User: The site on this target, a phage gp6-like head-tail connector protein from Lactobacillales, has a helical arginine, with a charged tip on a long, greasy stem. How does a nanobody engage it?

Target sequence: MVPITAEITKEYKELYVKESGLGVESDEVFKNNLTNAYQYVIEHSDDFDITKDRTGKMLVFDRARYVRANASELFYQNFLPDLNSFGFKLAMERDTSAS

Starting nanobody: QVQLQESGGGLVQPGGSLRLSCAASGLTSDPDVMSWYRQAPGKERELVATTISIVDSTQYADSVKGRFTISRDNAKNTVSLQMNSLKPEDTAVYYCNLILLTPHYDIYYWGQGTQVTVSS

Predicted structure:
Amino acid sequence: MVPITAEITKEYKELYVKESGLGVESDEVFKNNLTNAYQYVIEHSDDFDITKDRTGKMLVFDRARYVRANASELFYQNFLPDLNSFGFKLAMERDTSAS
Amino acid sequence: QVQLQESGGGLVQPGGSLRLSCAASGLTSDPDVMSWYRQAPGKERELVATTISIVDSTQYADSVKGRFTISRDNAKNTVSLQMNSLKPEDTAVYYCNLILLTPHYDIYYWGQGTQVTVSS
Repeated sequence: MVPITAEITKEYKELYVKESGLGVESDEVFKNNLTNAYQYVIEHSDDFDITKDRTGKMLVFDRARYVRANASELFYQNFLPDLNSFGFKLAMERDTSAS
Repeated sequence: QVQLQESGGGLVQPGGSLRLSCAASGLTSDPDVMSWYRQAPGKERELVATTISIVDSTQYADSVKGRFTISRDNAKNTVSLQMNSLKPEDTAVYYCNLILLTPHYDIYYWGQGTQVTVSS
């Protein structure tokens, strides 16, 4: 299953692709980077439907933009509380459904 | 208006050294990431060295480890690249890159490039 669609890739590019002087990477490169970012987020929180959970989607986008900027260590340092809160939210959603 | 001015490129013999410098003006805040890239004719631009200001982290391409050193002076918004033991394969245009990471988008600044040529 490939959760990163062309529409999600387009949305990411519209939010975060800005200018400076490099040629823009291909859509396949952006899709691959977003796929890797999704894997990172679920490994540090829990699985979720990226088309329905805006908090999870924005964490994926934040991970992808930091990696693209060669700043992946800074993402972990800055977003660890958000990843933990998101994982807690998802766990509470499972418990409510299971009880 | 943000401007990046690169300097220090030139022609050098194999085994020689060069020091590249990149001075930024017009910045309203300190960059989060400072990098050097290079691009040889007919090749894609590749990352050479990166420094991340807050976490005091540096990263280098495998091809330059042990030979190149990136350094920064945050008071002057200056990033430098010391290049030692230069090889013909290091011949390229070298670009300075500064990134501001904002809550909603990234701002990338690029210099014009400085030519480094290593030949006998």

Advisor: Every structure and outcome here is a computed prediction, untested by experiment. With each chain numbered sequentially, that arginine is Arg65, and it forms a salt bridge with Asp106 in the binder's CDR3 loop. CDR2 meets the target's Ala71, Glu73 and Leu74, while the framework reaches its Asn70 and the Ser20–Leu22 loop.

User: The opening round makes Pro103→Phe and His104→Gln in CDR3. Should we anticipate weaker binding?

Advisor: No, better binding is anticipated, and this becomes the working design. Pro103 only grazes the target's Arg65, whereas Phe103 hydrogen-bonds to it through the backbone, perhaps because removing proline frees the loop. Gln104, like the histidine, merely skims the target's Tyr16.

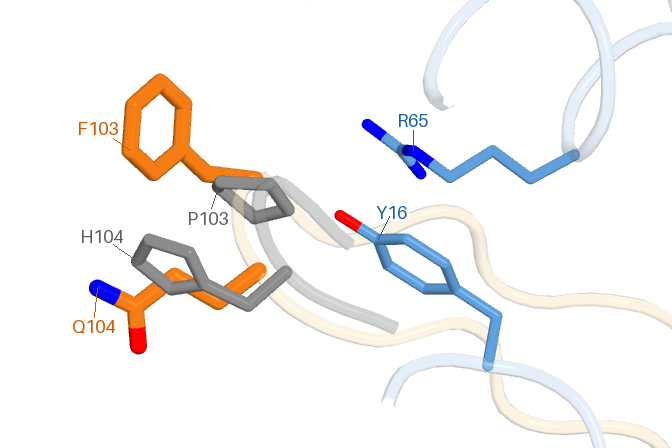
Pro103→Phe and His104→Gln near the target's Tyr16 and Arg65, with old side chains gray, new ones orange and target residues blue. Only one of the repeated predictions is pictured each time, with dashes for its possible hydrogen bonds; the text goes by what most predictions agree on, which may be fewer bonds.

User: Would it bind better or worse after Thr50→His in CDR2 and Asp106→Glu in CDR3?

Advisor: Far worse, by prediction. Thr50 rests against the target's Asn70 and Asp106 pairs with its Arg65, but the variant finds no reliable binding position. Both replacements are larger and might crowd those partners.

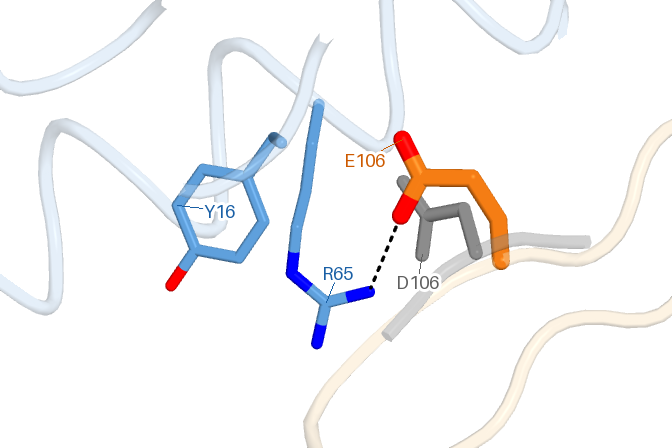
Asp106→Glu beside the target's Tyr16 and Arg65.

User: Consider Val55→Tyr in CDR2 with Leu101→Phe in CDR3. Does that raise, lower or preserve binding?

Advisor: It is predicted to lower it. Val55 sits at the edge of the interface, while Leu101 nestles against the target's Tyr66 and Ala69. The variant's placement is uncertain, so poor room for an aromatic ring is only a guess.

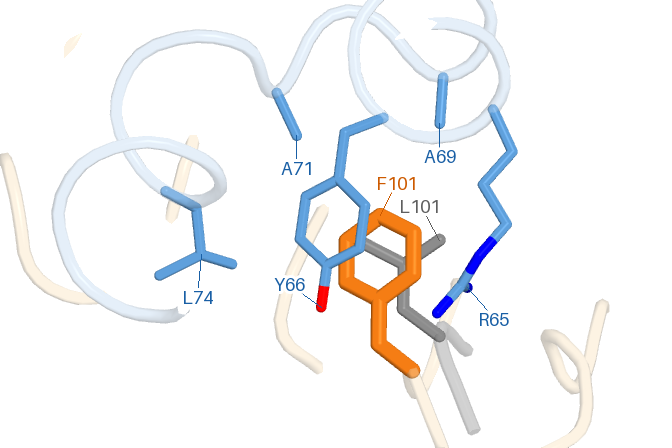
Leu101→Phe among the target's Arg65, Tyr66, Ala69, Ala71 and Leu74.

User: Would Phe103→His and Tyr108→Trp, both in CDR3, make a stronger or weaker candidate?

Advisor: Stronger, the prediction suggests, and both are kept. His103 retains the backbone bond to the target's Arg65, touches its Phe79, and hydrogen-bonds to its Asp82 and Asn78 backbone, using ring nitrogens that phenylalanine lacks. Trp108 lies on the target's Arg68 and Ala69, where tyrosine covered Ser20, Leu22 and Ala69. The gain comes despite Asp106 losing its salt bridge.

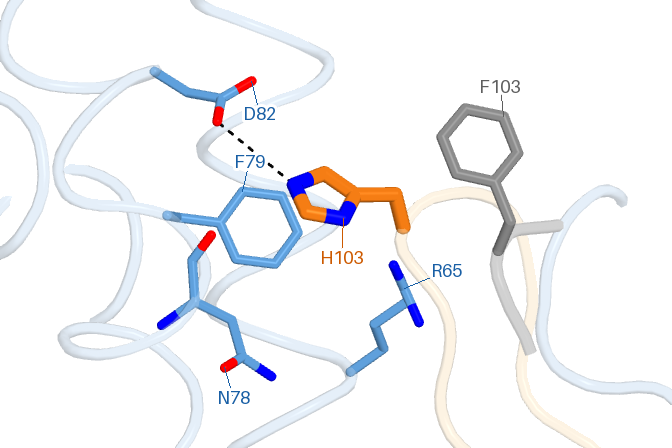
Phe103→His with the target's Arg65, Asn78, Phe79 and Asp82.

User: Is it a worse binder than the working design after Thr50→His and His103→Leu?

Advisor: Yes, it is predicted to bind worse. His50 adds a hydrogen bond to the target's Asn70 backbone. Leu103 touches the target's Asn78 and Phe79 but cannot make histidine's side-chain hydrogen bonds, which plausibly outweighs that addition.

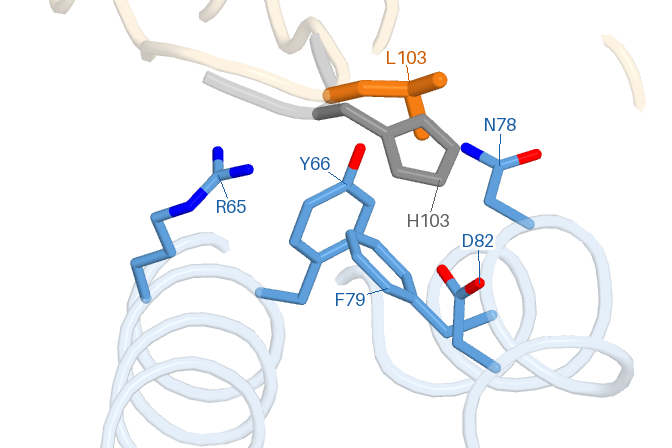
His103→Leu with the target's Arg65, Tyr66, Asn78, Phe79 and Asp82.

User: Are Tyr105→Arg and Trp108→Phe in CDR3 likely to gain or lose affinity?

Advisor: A large loss is expected, so the working design stands. Position 105 gives up a backbone hydrogen bond to the target's Arg65 and brings like charge near it. The smaller Phe108 leaves the target's Arg68 and Ala69 for Ser20 and Leu22. Asp106 regains its salt bridge, apparently without compensating.

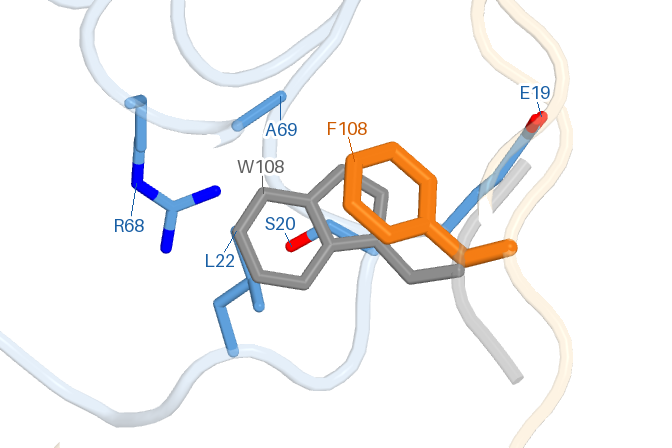
Trp108→Phe with the target's Glu19, Ser20, Leu22, Arg68 and Ala69.

User: Would one anticipate poorer binding from Ile52→Trp in CDR2 plus His103→Phe?

Advisor: Yes, much poorer binding is anticipated. Trp52 keeps isoleucine's contact with the target's Leu74 and adds a hydrogen bond to its Asn70 backbone. Phe103, however, forfeits the bonds to the target's Asn78 and Asp82, again suggesting that this position benefits from a polar ring.

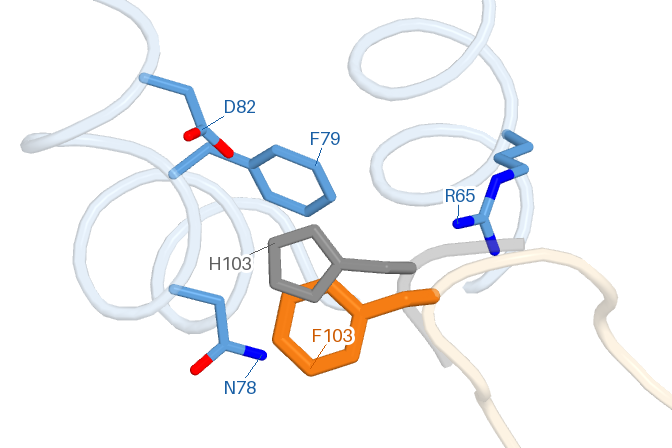
His103→Phe facing the target's Arg65, Asn78, Phe79 and Asp82.

User: Is binding better or worse after Asp106→Phe and Trp108→Gln?

Advisor: Much worse in the model, with no dependable docking. Asp106 has little target contact by now, so I suspect the loss of Trp108, whose broad ring covers the target's Arg68 and Ala69 as glutamine hardly could.

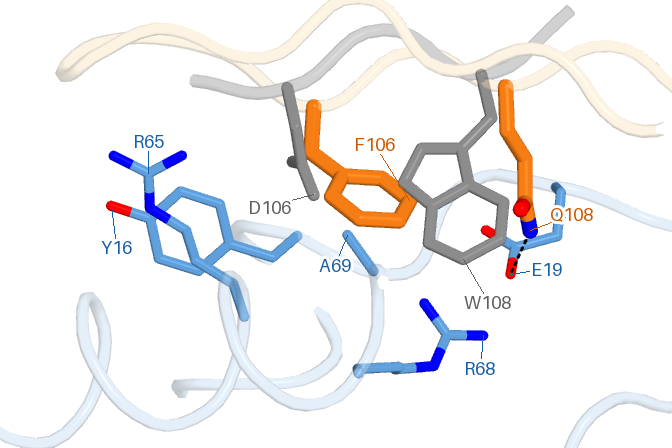
Asp106→Phe and Trp108→Gln near the target's Tyr16, Glu19, Arg65, Arg68 and Ala69.

User: Take Ser57→Tyr in CDR2 and Ile99→Leu in CDR3. Do they raise, lower or preserve binding?

Advisor: They lower predicted binding sharply. Tyr57 leans on the target's Glu73 without serine's hydrogen bond, and Leu99 draws back from its Ala69. The binder's Trp108 also slips off the target's Arg68, so the disturbance seems to spread.

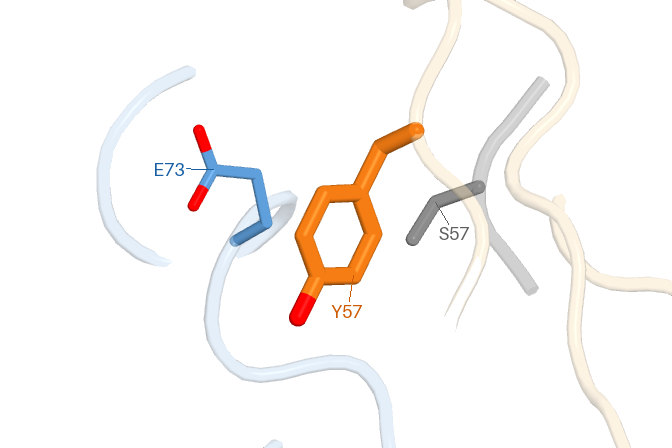
Ser57→Tyr next to the target's Glu73.

User: Do Thr50→Tyr and Ser57→Trp in CDR2 give a stronger or weaker candidate?

Advisor: Weaker, as modelled. Tyr50 touches the target's Asn70 just as threonine does, while Trp57 loses the bond to its Glu73 and finds no lasting partner. The extra bulk appears to buy nothing.

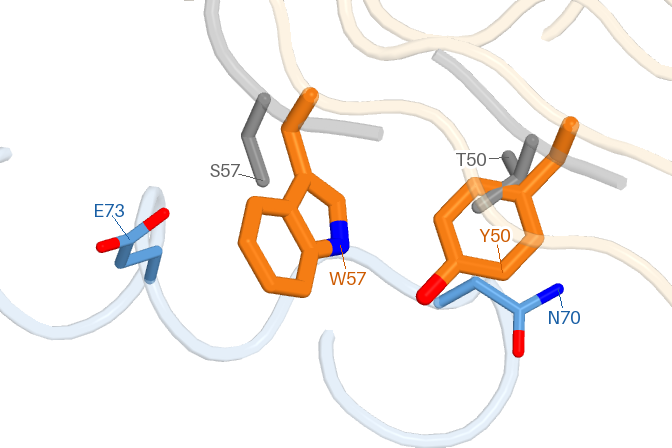
Thr50→Tyr and Ser57→Trp by the target's Asn70 and Glu73.

User: Does it bind worse than the working design after Ile52→Leu and Asp106→Ile?

Advisor: No, it is predicted to bind better, and both changes carry forward. Leu52 stays on the target's Leu74. Ile106 settles against the target's Arg65 and Tyr66, which aspartate scarcely engaged, so a hydrophobic side chain may suit the arginine's stem and the neighbouring ring. The binder's Val33 and Leu101 also reach the target's Ala71 and Leu74, respectively, though backbone bonds from binder positions 102 and 103 to Arg65 disappear.

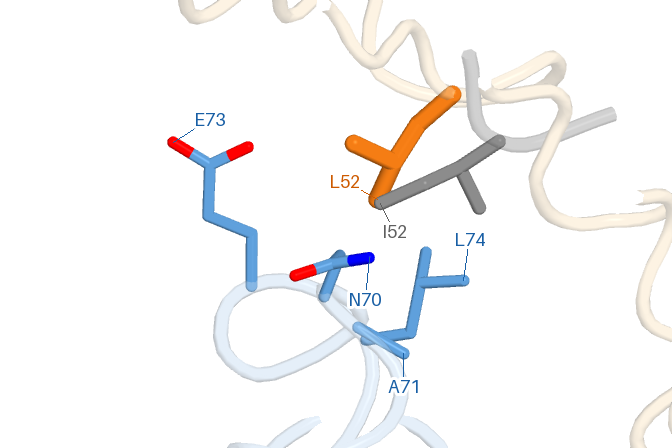
Ile52→Leu with the target's Asn70, Ala71, Glu73 and Leu74.

User: Assess Ser35→Asp in CDR1 with Leu101→Arg. Is affinity gained or lost?

Advisor: A heavy loss is predicted, and the model cannot place the binder securely. Ser35 only brushes the target's Asn70, but Leu101 lies against its Tyr66 and Leu74. Burying a charge in that hydrophobic patch would probably be costly.

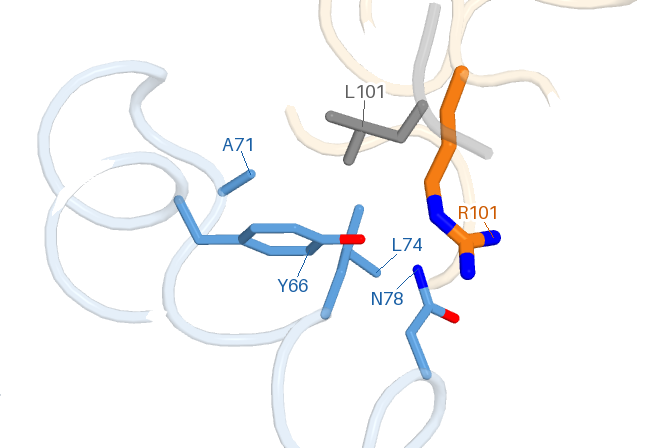
Leu101→Arg, laid onto the earlier design's pose, with the target's Tyr66, Ala71, Leu74 and Asn78.

User: Should we anticipate weaker binding with Val55→Leu and Trp108→Gln?

Advisor: Yes, far weaker binding is anticipated, without a trustworthy complex. In the working design, Val55 touches the target's Leu74, and Trp108 now spans its Glu19, Ser20, Leu22, Arg68 and Ala69. Losing that bridge between helix and loop is the likelier cause.

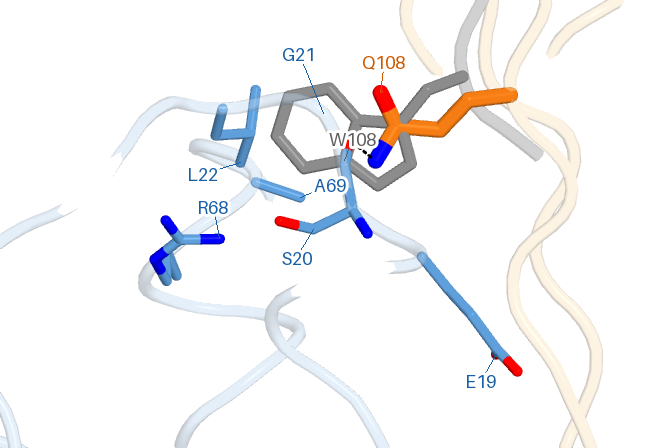
Trp108→Gln amid the target's Glu19, Ser20, Gly21, Leu22, Arg68 and Ala69.

User: Would it bind better or worse after Leu101→Ile and Ile106→Glu?

Advisor: Worse, the model indicates. Glu106 forms a salt bridge with the target's Arg65 but gives up its Tyr66, while Ile101 holds Tyr66 and loses Leu74. Backbone bonds along CDR3 also reshuffle. Charge pairing seems a poor trade for hydrophobic contact here.

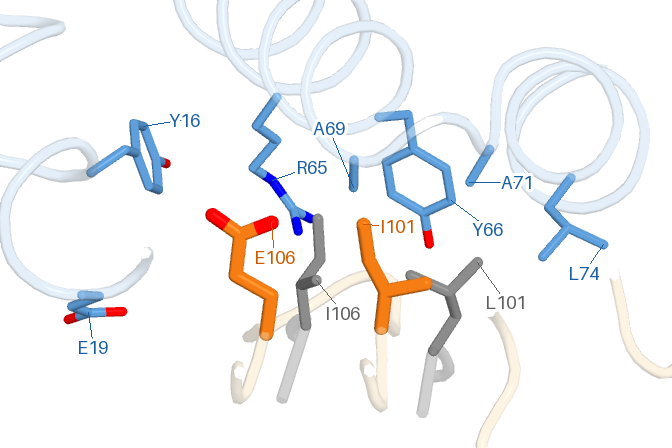
Leu101→Ile and Ile106→Glu with the target's Tyr16, Glu19, Arg65, Tyr66, Ala69, Ala71 and Leu74.

User: Consider Ile99→Tyr and Leu101→Lys. Is binding raised, lowered or preserved?

Advisor: Greatly lowered, by prediction, and no convincing arrangement emerges. Tyrosine may be too large where Ile99 meets the target's Ala69, and lysine, like arginine earlier, would bring charge to the target's Tyr66 and Leu74.

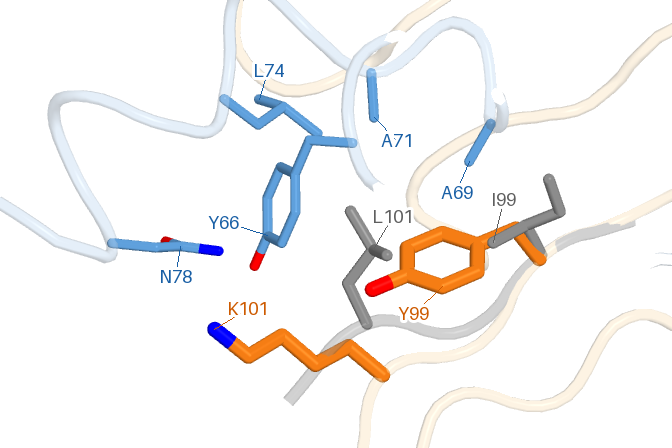
Ile99→Tyr and Leu101→Lys, laid onto the earlier design's pose, with the target's Tyr66, Ala69, Ala71, Leu74 and Asn78.

User: Is the variant with Leu52→Asp and Trp108→Phe a stronger or weaker candidate?

Advisor: Far weaker, it appears, with no settled position in the model. Aspartate would replace a hydrophobic contact on the target's Leu74 with a charge, and phenylalanine offers less surface for Trp108's wide footprint. Either could be responsible.

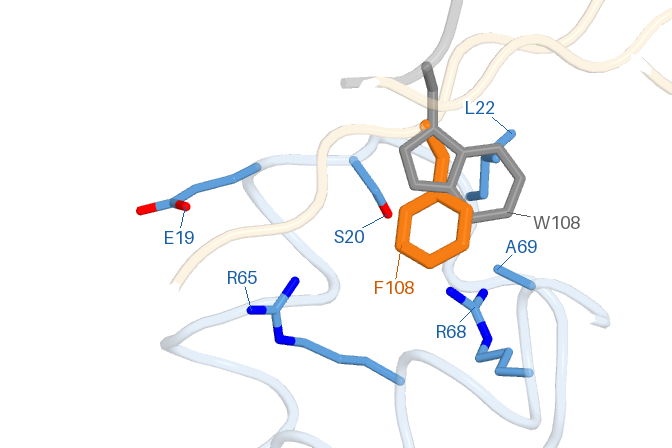
Trp108→Phe near the target's Glu19, Ser20, Leu22, Arg65, Arg68 and Ala69.

User: Is it a worse binder after Ser57→Lys and Ile106→Trp?

Advisor: Yes, far worse in the prediction. Lys57 trades a hydrogen bond for a salt bridge with the target's Glu73, and Trp106 adds the target's Ala69 to Arg65 and Tyr66. Both look attractive locally, but the binder's Tyr37 loses its bond to the target's Asn70, and Val33 and Leu101 lose Ala71 and Leu74. The larger side chains may shift the whole interface.

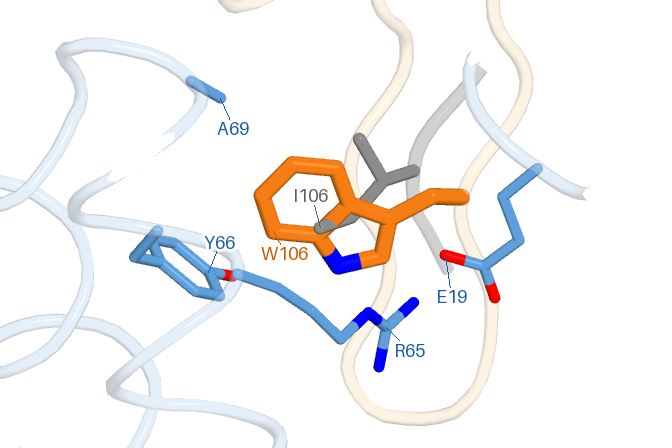
Ile106→Trp with the target's Glu19, Arg65, Tyr66 and Ala69.

User: Are Ile99→Val and Leu101→Ile likely to gain or lose affinity?

Advisor: A gain is expected, and both are kept. Val99 eases away from the target's Ala69, while Ile101 this time holds both Tyr66 and Leu74. The binder's Asp32 reaches Leu74, its Leu52 moves from Leu74 to Ala71, and its His103 bonds to the target's Asn78 backbone, although Ser57 releases Glu73. Trimming position 99 may let the binder settle, but these contacts do not single out a cause.

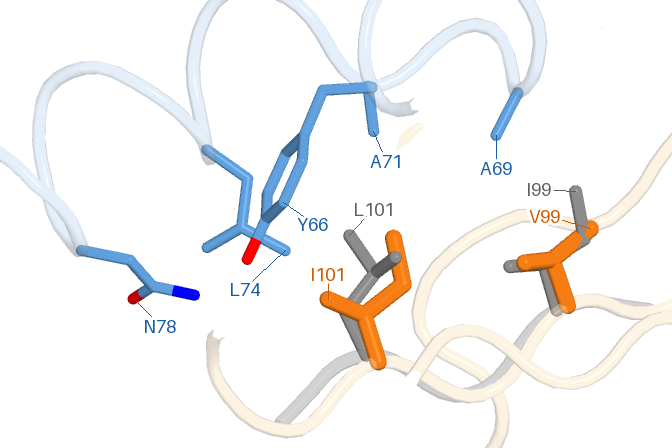
Ile99→Val and Leu101→Ile with the target's Tyr66, Ala69, Ala71, Leu74 and Asn78.

User: Which design is best overall, and what does this target want?

Advisor: That last variant, with far better predicted binding than the start and a confidently modelled interface. It carries Leu52, Val99, Ile101, His103, Gln104, Ile106 and Trp108.

Final nanobody: QVQLQESGGGLVQPGGSLRLSCAASGLTSDPDVMSWYRQAPGKERELVATTLSIVDSTQYADSVKGRFTISRDNAKNTVSLQMNSLKPEDTAVYYCNLVLITHQYIIWYWGQGTQVTVSS

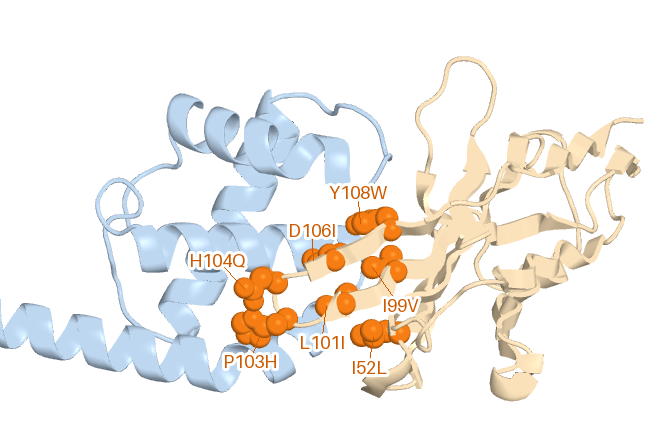
The final complex, with the target pale blue, the binder pale orange and side chains that differ from the start as orange spheres.

Advisor: Because the changes come in pairs, individual roles remain inferences. The predictions favor histidine at binder position 103, hydrogen-bonding to the target's Asn78 and Asp82, and tryptophan at 108, spanning its helix and loop. They favor medium aliphatic side chains at 52, 101 and 106, against the target's Ala71, Leu74, Tyr66 and Arg65, and a compact one at 99. The framework's Tyr37, Arg45 and Trp110 complete the interface around the target's Leu22 and Asn70.

They disfavor charge at binder positions 52 and 101, added bulk at 50, 57 and 99, a purely hydrophobic residue at 103, and anything smaller at 108. A salt bridge to the target's Arg65 or Glu73 does not appear worth sacrificing hydrophobic fit.